The target here was the acyl carrier protein from Bacillariophyta (diatoms), a small, acidic, mostly helical protein that carries growing fatty acid chains. The binder was an 89-residue minibinder that met it with two helices.

Target sequence: MNKIFNEIRTILHEKFSFHYDQIEPETKFELELGTDSLEMLELLTEFEQAFDIEISQDDIDKIIKEGKVLTIQDVIDYIKEKKVFKIN

Starting binder sequence: MTEEERRALRYREVWRRHLAKLSAENEGRIKELRERYQALKALVAALPPGSGERLAAERERDKVRDERLAVIVGLRARIKRETEREAAQ

Computed backbone of the complex, before any changes:
Amino acid sequence: MNKIFNEIRTILHEKFSFHYDQIEPETKFELELGTDSLEMLELLTEFEQAFDIEISQDDIDKIIKEGKVLTIQDVIDYIKEKKVFKIN
Amino acid sequence: MTEEERRALRYREVWRRHLAKLSAENEGRIKELRERYQALKALVAALPPGSGERLAAERERDKVRDERLAVIVGLRARIKRETEREAAQ
Repeated sequence: MNKIFNEIRTILHEKFSFHYDQIEPETKFELELGTDSLEMLELLTEFEQAFDIEISQDDIDKIIKEGKVLTIQDVIDYIKEKKVFKIN
Repeated sequence: MTEEERRALRYREVWRRHLAKLSAENEGRIKELRERYQALKALVAALPPGSGERLAAERERDKVRDERLAVIVGLRARIKRETEREAAQ
């Protein structure tokens, strides 16, 4: 069960008004959801709160710069990496 | 656990508290700006391309976008400052 994906989908739907059916792990933020750099910064800040992680400004800058091809799965993988470091 | 790992864990715990507090303090303003931005995006999409009304709506949308950016960037900068100050104690 992918709890991280479901929480991301809930945030995208509830806070940013995306439809549930357009949200899949392979969905690209910029190309398919149309998020701009402001929306990405806001989303990442929401994810910090939801997943109890800190996303460095350097990582935020990389994510925003390369957002065209960034997928939801890429963000899931990033969040998993940060949570594993925190747990260990 | 190494000293470095212990410091990183404490930094994240402090970050978490400041993020929650400062986000709650700014929640209403952020929500209002998000809603205004979405409404202006919808207005722009409904107006004829090149019309004076659409151009005016686009300028207003961009002003609201800049304000949203300033709020969020400022929030994150303050979280960073407060976290670094507390974590250094």

The starting design lay along the target's helix from Leu38 to Glu48 and the loop from Asp52 to Ile55. The first binder helix placed Trp15 against target Glu48 and Glu54, Arg16 against Asp52, and Arg34 and Lys41 in salt bridges with Glu42 and Glu39. On the second, Arg65, Arg68 and Arg76 paired with target acids, while Leu69 and Ile72 covered Leu38 and Leu41. Nobody has tested any of this at the bench: the structures, the rankings and the effects described are all model predictions. Below, "the template" means the best-ranked design so far, and each variant was built on it and compared with it.

### Trial 1: binder positions 15 and 37

This variant put tyrosine in place of Trp15 and isoleucine in place of Tyr37. In the template, Trp15 packed against target Glu48 and Glu54, and Tyr37 hydrogen-bonded to target Asp36. The pair ranked worse, so the template stayed as it was. The model found no placement it trusted, leaving no new contacts to read. Isoleucine's side chain cannot hydrogen-bond to Asp36, which may have hurt, but the two edits were never separated here.

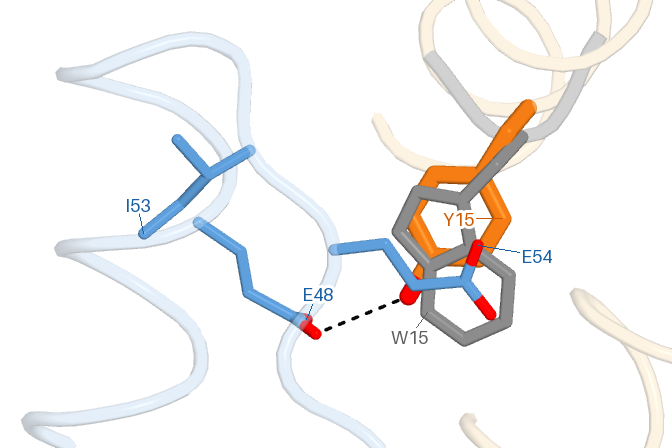
Close-up of tyrosine (orange) in place of Trp15 (gray), with target Glu48, Ile53 and Glu54 in blue. Each close-up shows one of several predicted models, with close polar atoms joined by dashes; the description keeps to bonds found in a majority of the models.

### Trial 2: binder position 65

Here the edit was methionine in place of Arg65, a second-helix residue that formed a salt bridge with target Asp36 and lay against Leu38. The variant ranked better and became the template. Met65 kept the Leu38 contact, and the binder's Arg68 picked up a salt bridge to Asp36. Trp15 also reached Ile53, and Ile30 reached Glu42, though Tyr37 and Lys41 lost their polar contacts. A plausible reason is that greasy methionine suited Leu38 while a neighboring arginine served the acid.

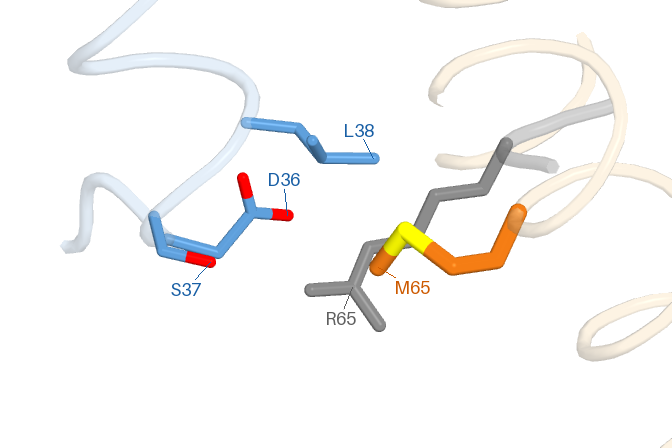
Close-up of methionine in place of Arg65, with target Asp36, Ser37 and Leu38.

### Trial 3: binder positions 38 and 68

Two edits came together: arginine in place of Gln38, and tyrosine in place of Arg68. Gln38 had made only marginal contact with target Glu39, whereas Arg68 had bridged Asp36 and Glu42 and covered Leu38. This variant ranked far better and became the new template.

Arg38 formed a salt bridge with Glu39, and its side chain hydrogen-bonded to the backbone of Phe16 and packed on that residue. Tyr68 lay on Leu38 and Glu42 and hydrogen-bonded to Glu42. Elsewhere, Arg34 now packed on Lys15 and Glu42, and Tyr37 regained its hydrogen bond to Asp36. The likely gain was a positive charge beside Glu39 plus an aromatic ring over Leu38, but the shares of the two edits could not be told apart.

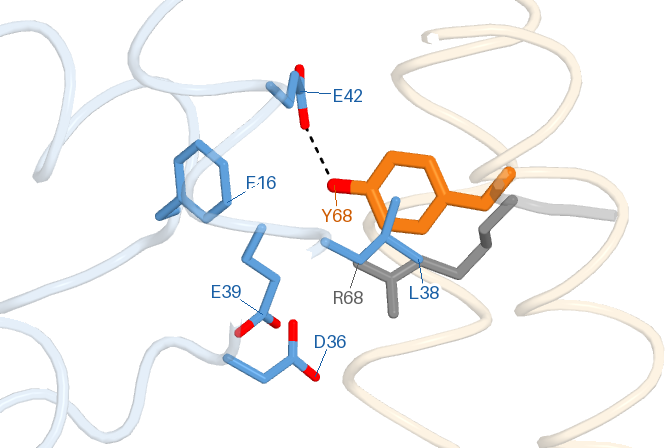
Close-up of tyrosine in place of Arg68, with target Phe16, Asp36, Leu38, Glu39 and Glu42.

### Trial 4: binder position 76, tryptophan

The next variant carried tryptophan in place of Arg76. That arginine did several jobs at once: it packed on target Leu41, bridged Glu48, and hydrogen-bonded to Thr45 and to the backbone of Ile55. The variant ranked far worse, and the template was kept. No reliable pose emerged, so what the tryptophan would touch is unknown. Tryptophan is large enough to cover Leu41 but has no charge to offer Glu48, which is the likeliest problem.

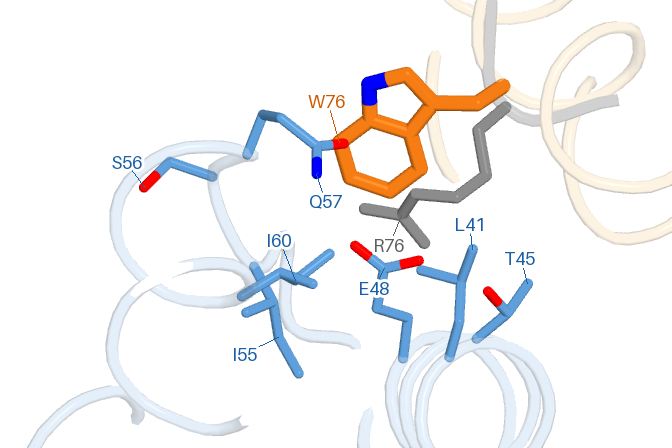
Close-up of tryptophan in place of Arg76, laid onto the template's pose, with target Leu41, Thr45, Glu48, Ile55, Ser56, Gln57 and Ile60.

### Trial 5: binder positions 19 and 38

Phenylalanine went in place of Leu19, and glutamine in place of Arg38. Leu19 had packed on target Glu48 and Gln49; Arg38 held Glu39 and Phe16. Together the edits ranked far worse, and the template did not change. Neither new side chain kept a steady contact with the target, and Arg12, Arg34 and Arg76 each lost some packing as well. Losing the charge opposite Glu39 probably contributed, but the bulkier residue at 19 may have done harm too.

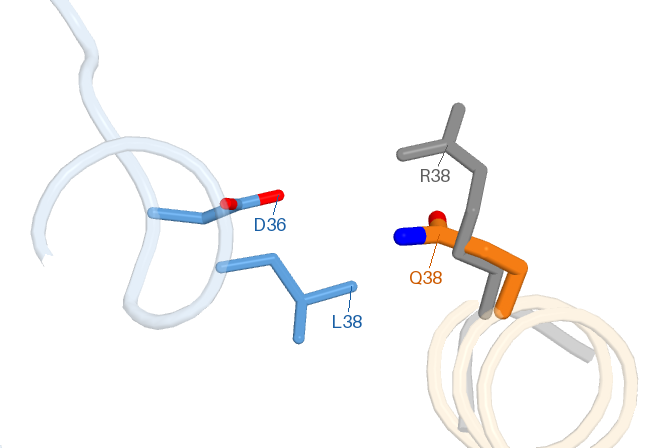
Close-up of glutamine in place of Arg38, with the old binder laid onto the new pose and target Asp36 and Leu38 shown.

### Trial 6: binder position 34

This edit was leucine in place of Arg34. The arginine formed a salt bridge with target Glu42, hydrogen-bonded to the backbone of Lys15, and packed on Lys15, Phe16 and Glu42. The result ranked far worse than the template, which carried on unchanged. The model could not place the variant with confidence. Leucine could still have offered a greasy surface to Phe16, but it had nothing to pair with the charge on Glu42, and that is the simplest explanation.

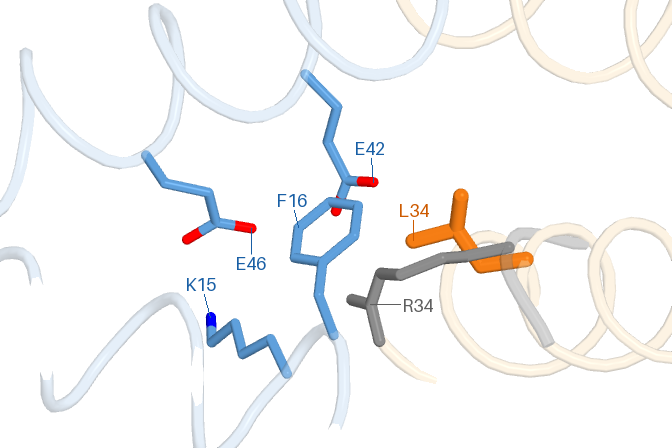
Close-up of leucine in place of Arg34, laid onto the template's pose, with target Lys15, Phe16, Glu42 and Glu46.

### Trial 7: binder position 16

Glutamate was tried in place of Arg16, which sat on target Asp52 and formed a salt bridge with it. Far worse was where this one ranked, so the template held. Again there was no dependable pose to inspect. The inference is short: the edit swapped an attractive charge for a repulsive one, setting one acid beside another.

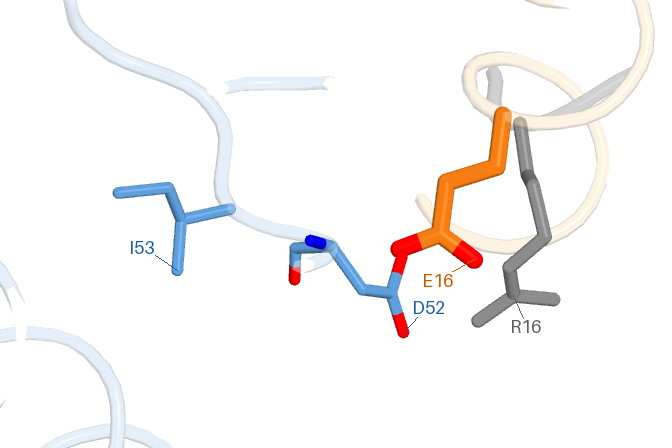
Close-up of glutamate in place of Arg16, laid onto the template's pose, with target Asp52 and Ile53.

### Trial 8: binder position 76, asparagine

Position 76 came up again, now with asparagine in place of Arg76, the residue that touched target Leu41, Thr45, Glu48 and the Ile55 backbone. Like the tryptophan variant, it ranked far worse, and the template remained. The predicted placement was too uncertain to yield contacts. Asparagine is polar, but it is shorter than arginine and uncharged. With both replacements failing, the common factor was the missing positive charge near Glu48.

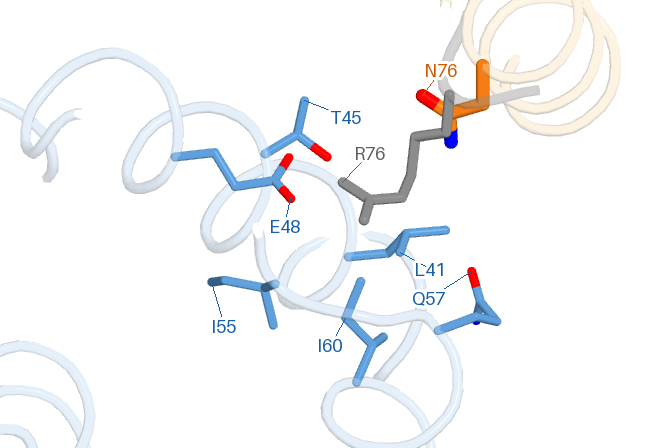
Close-up of asparagine in place of Arg76, laid onto the template's pose, with target Leu41, Thr45, Glu48, Ile55, Gln57 and Ile60.

### Trial 9: binder positions 12 and 19

Here tryptophan stood in place of Arg12 and asparagine in place of Leu19. Arg12 had bridged target Asp52, packed on it and hydrogen-bonded to its backbone; Leu19 had packed on Glu48 and Gln49. The double variant ranked far worse, leaving the template in place.

It did gain contacts: Trp12 lay on Asp52, Ile53 and Glu54, and Asn19 hydrogen-bonded to Gln49. But the whole binder shifted, and Trp15 lost its packing on Glu48, Ile53 and Glu54. Losing the positive charge at Asp52 may have mattered more than the added aromatic surface, though the two edits cannot be separated.

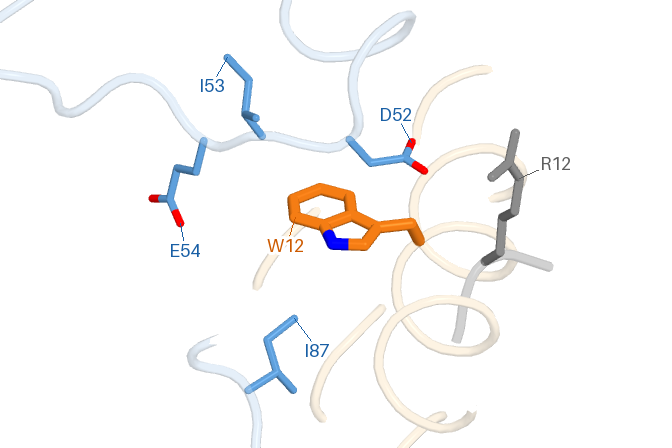
Close-up of tryptophan in place of Arg12, with the old binder laid onto the new pose and target Asp52, Ile53, Glu54 and Ile87 shown.

### Trial 10: binder position 38, tyrosine

This variant had tyrosine in place of Arg38, whose side chain bridged target Glu39 and both packed on Phe16 and hydrogen-bonded to its backbone. It ranked far worse, and the template was not replaced. The model gave no trustworthy pose. A tyrosine could in principle pack on Phe16, yet it lacks the charge that Glu39 had been paired with. This was a single edit, so it tied the drop to position 38 directly.

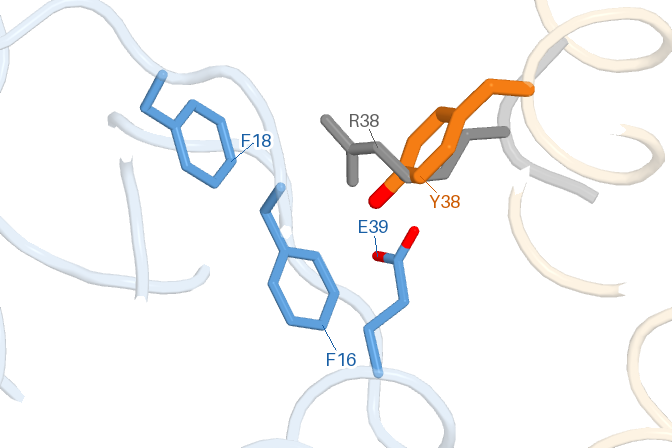
Close-up of tyrosine in place of Arg38, laid onto the template's pose, with target Phe16, Phe18 and Glu39.

### Trial 11: binder position 41

Glutamine was placed where Lys41 had been. The lysine made salt bridges with two target acids, Asp36 and Glu39. The variant ranked far worse, so the template stood. Its position on the target was not predicted with any confidence. Glutamine is polar but neutral, so losing the charge between two acids is the reasonable suspect.

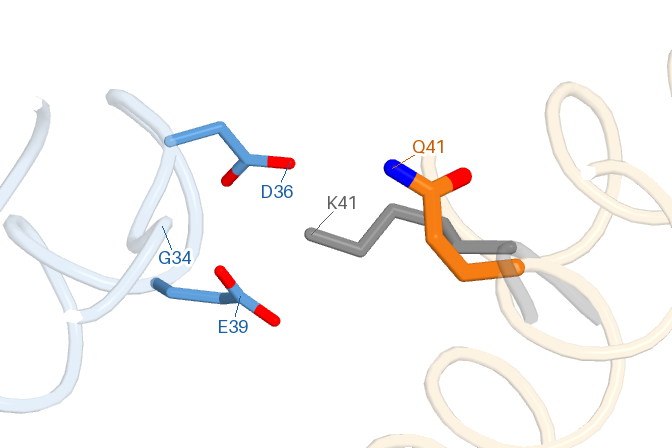
Close-up of glutamine in place of Lys41, laid onto the template's pose, with target Gly34, Asp36 and Glu39.

### Trial 12: binder position 37

The edit was asparagine in place of Tyr37, which hydrogen-bonded to target Asp36 and packed on Asp36, Leu38 and Glu39. This variant ranked about level with the template, which was retained. Asn37 kept the hydrogen bond but not the packing. Tyr68 gained contact with Glu39, while Arg38 lost its packing on Phe16. The preserved hydrogen bond may explain why so little changed.

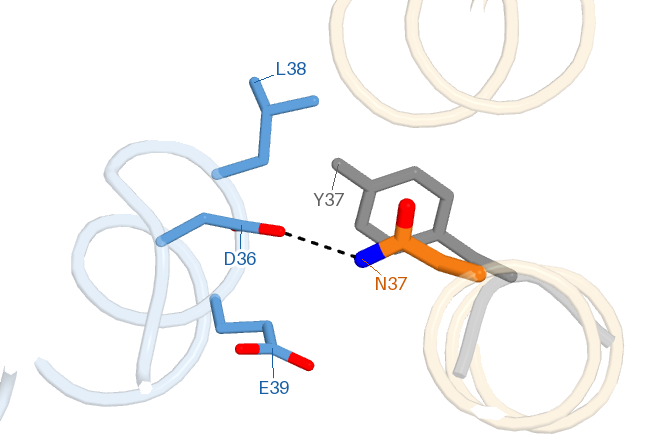
Close-up of asparagine in place of Tyr37, with target Asp36, Leu38 and Glu39.

### Trial 13: binder position 23

Histidine took the place of Ser23, a small residue at the edge of the interface with only a faint contact to target Gln49. The variant ranked far worse, and the template was kept. No pose could be relied on. The contacts do not explain so large a drop; histidine's greater size is one possibility, but only a guess.

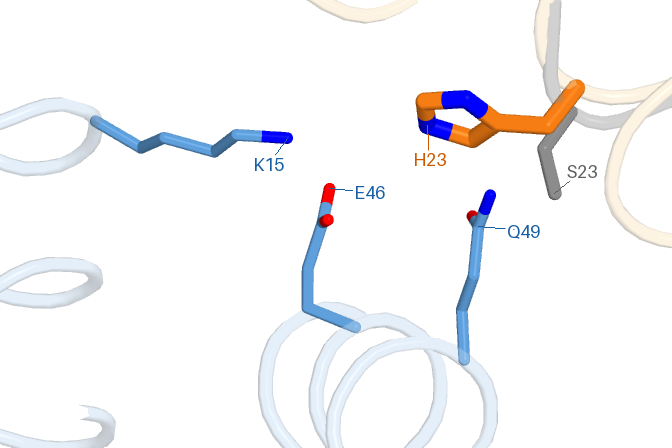
Close-up of histidine in place of Ser23, laid onto the template's pose, with target Lys15, Glu46 and Gln49.

### Trial 14: binder position 68

Asparagine was put in place of Tyr68, the ring that covered target Leu38 and Glu42 and hydrogen-bonded to Glu42. It ranked far worse, with the template again unchanged. The prediction offered no firm placement. Asparagine can hydrogen-bond, but it is small and has no aromatic surface to lay over Leu38, which probably counted against it.

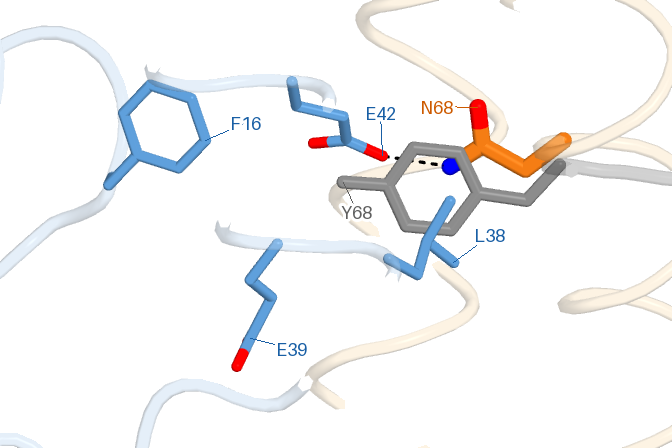
Close-up of asparagine in place of Tyr68, with target Phe16, Leu38, Glu39 and Glu42.

### Trial 15: binder position 15

Arginine was tried in place of Trp15, which packed on target Glu48, Ile53 and Glu54. The variant ranked better and became the template. Arg15 formed salt bridges with both Glu48 and Glu54, hydrogen-bonded to the backbone of Ile53, and still packed on Glu54. Arg12 lost its hydrogen bond to the Asp52 backbone. A positive charge probably suited a spot flanked by two glutamates better than a neutral ring did.

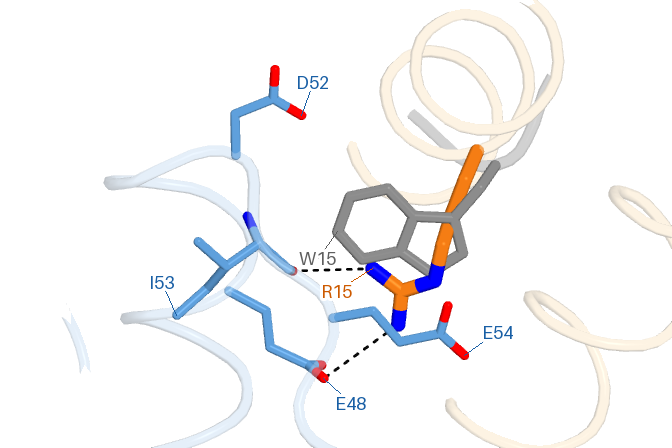
Close-up of arginine in place of Trp15, with target Glu48, Asp52, Ile53 and Glu54.

### Trial 16: binder position 41, on the newer template

Glutamine in place of Lys41 was tried once more, now alongside Arg15. Lys41 still bridged target Asp36 and Glu39. The variant ranked far worse, and the template stayed. This time contacts could be read: Gln41 hydrogen-bonded to Asp36 but no longer engaged Glu39, Arg34 lost its packing on Lys15, and Tyr37 lost its packing on Glu39. A neutral side chain seemed a poor substitute for a charge between two acids.

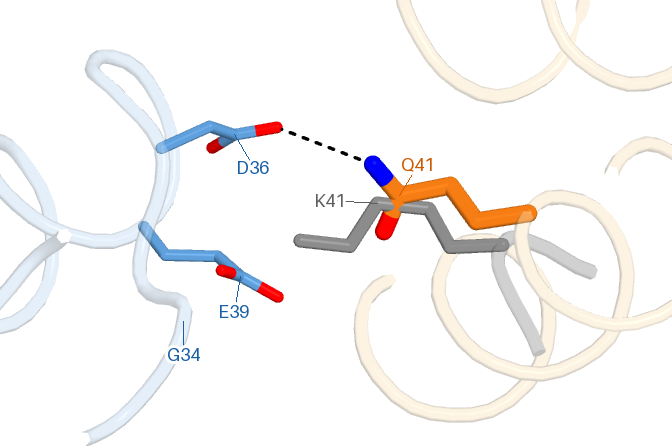
Close-up of glutamine in place of Lys41, with target Gly34, Asp36 and Glu39.

### The best design and what this target wants

The best design was the variant with Arg15, which also carried Arg38, Met65 and Tyr68. It ranked far better than the starting design, with a confidently predicted interface.

Final binder sequence: MTEEERRALRYREVRRRHLAKLSAENEGRIKELRERYRALKALVAALPPGSGERLAAERERDKVMDEYLAVIVGLRARIKRETEREAAQ

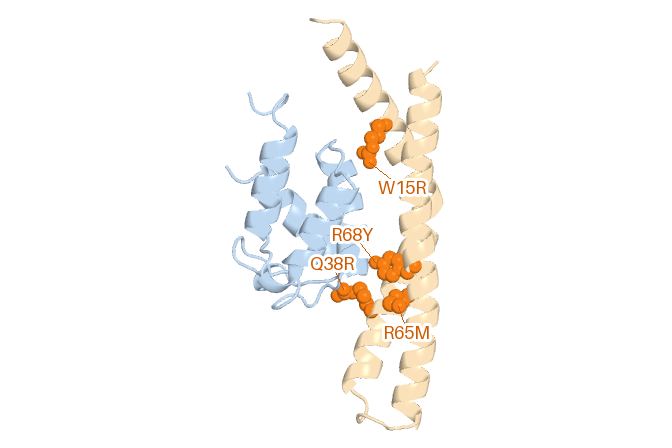
The whole final complex, with the target in pale blue, the binder in pale orange, and the side chains that differ from the start as orange spheres.

The predictions favored a binder that answered this acidic surface with well-placed positive charges. Binder positions 16, 34, 38, 41 and 76 carried much of the interface, facing target Asp52, Glu42, Glu39, the Asp36 and Glu39 pair, and Glu48. Each wanted its arginine, or lysine at 41; every replacement tried there ranked far worse, though one at position 38 was tested only alongside a second edit. Position 15 favored arginine over tryptophan, between Glu48 and Glu54.

Charge was not the answer everywhere. Around target Leu38, methionine at 65 ranked better than arginine. Tyrosine at 68 arrived together with Arg38, so its own gain is unproven, but asparagine there was far worse. Position 37 accepted tyrosine or asparagine about equally, both of which hydrogen-bonded to Asp36; isoleucine was tried only in a losing pair.

Less is certain at positions 12 and 19, where the edits always came in combination, but keeping Arg12 and Leu19 was the safer choice. Leu69 and Ile72, on Leu38 and Leu41, were never varied. The predictions advised against placing an acid near Asp52, trading a paired charge for a neutral side chain, or enlarging Ser23, although the contacts left that last result unexplained.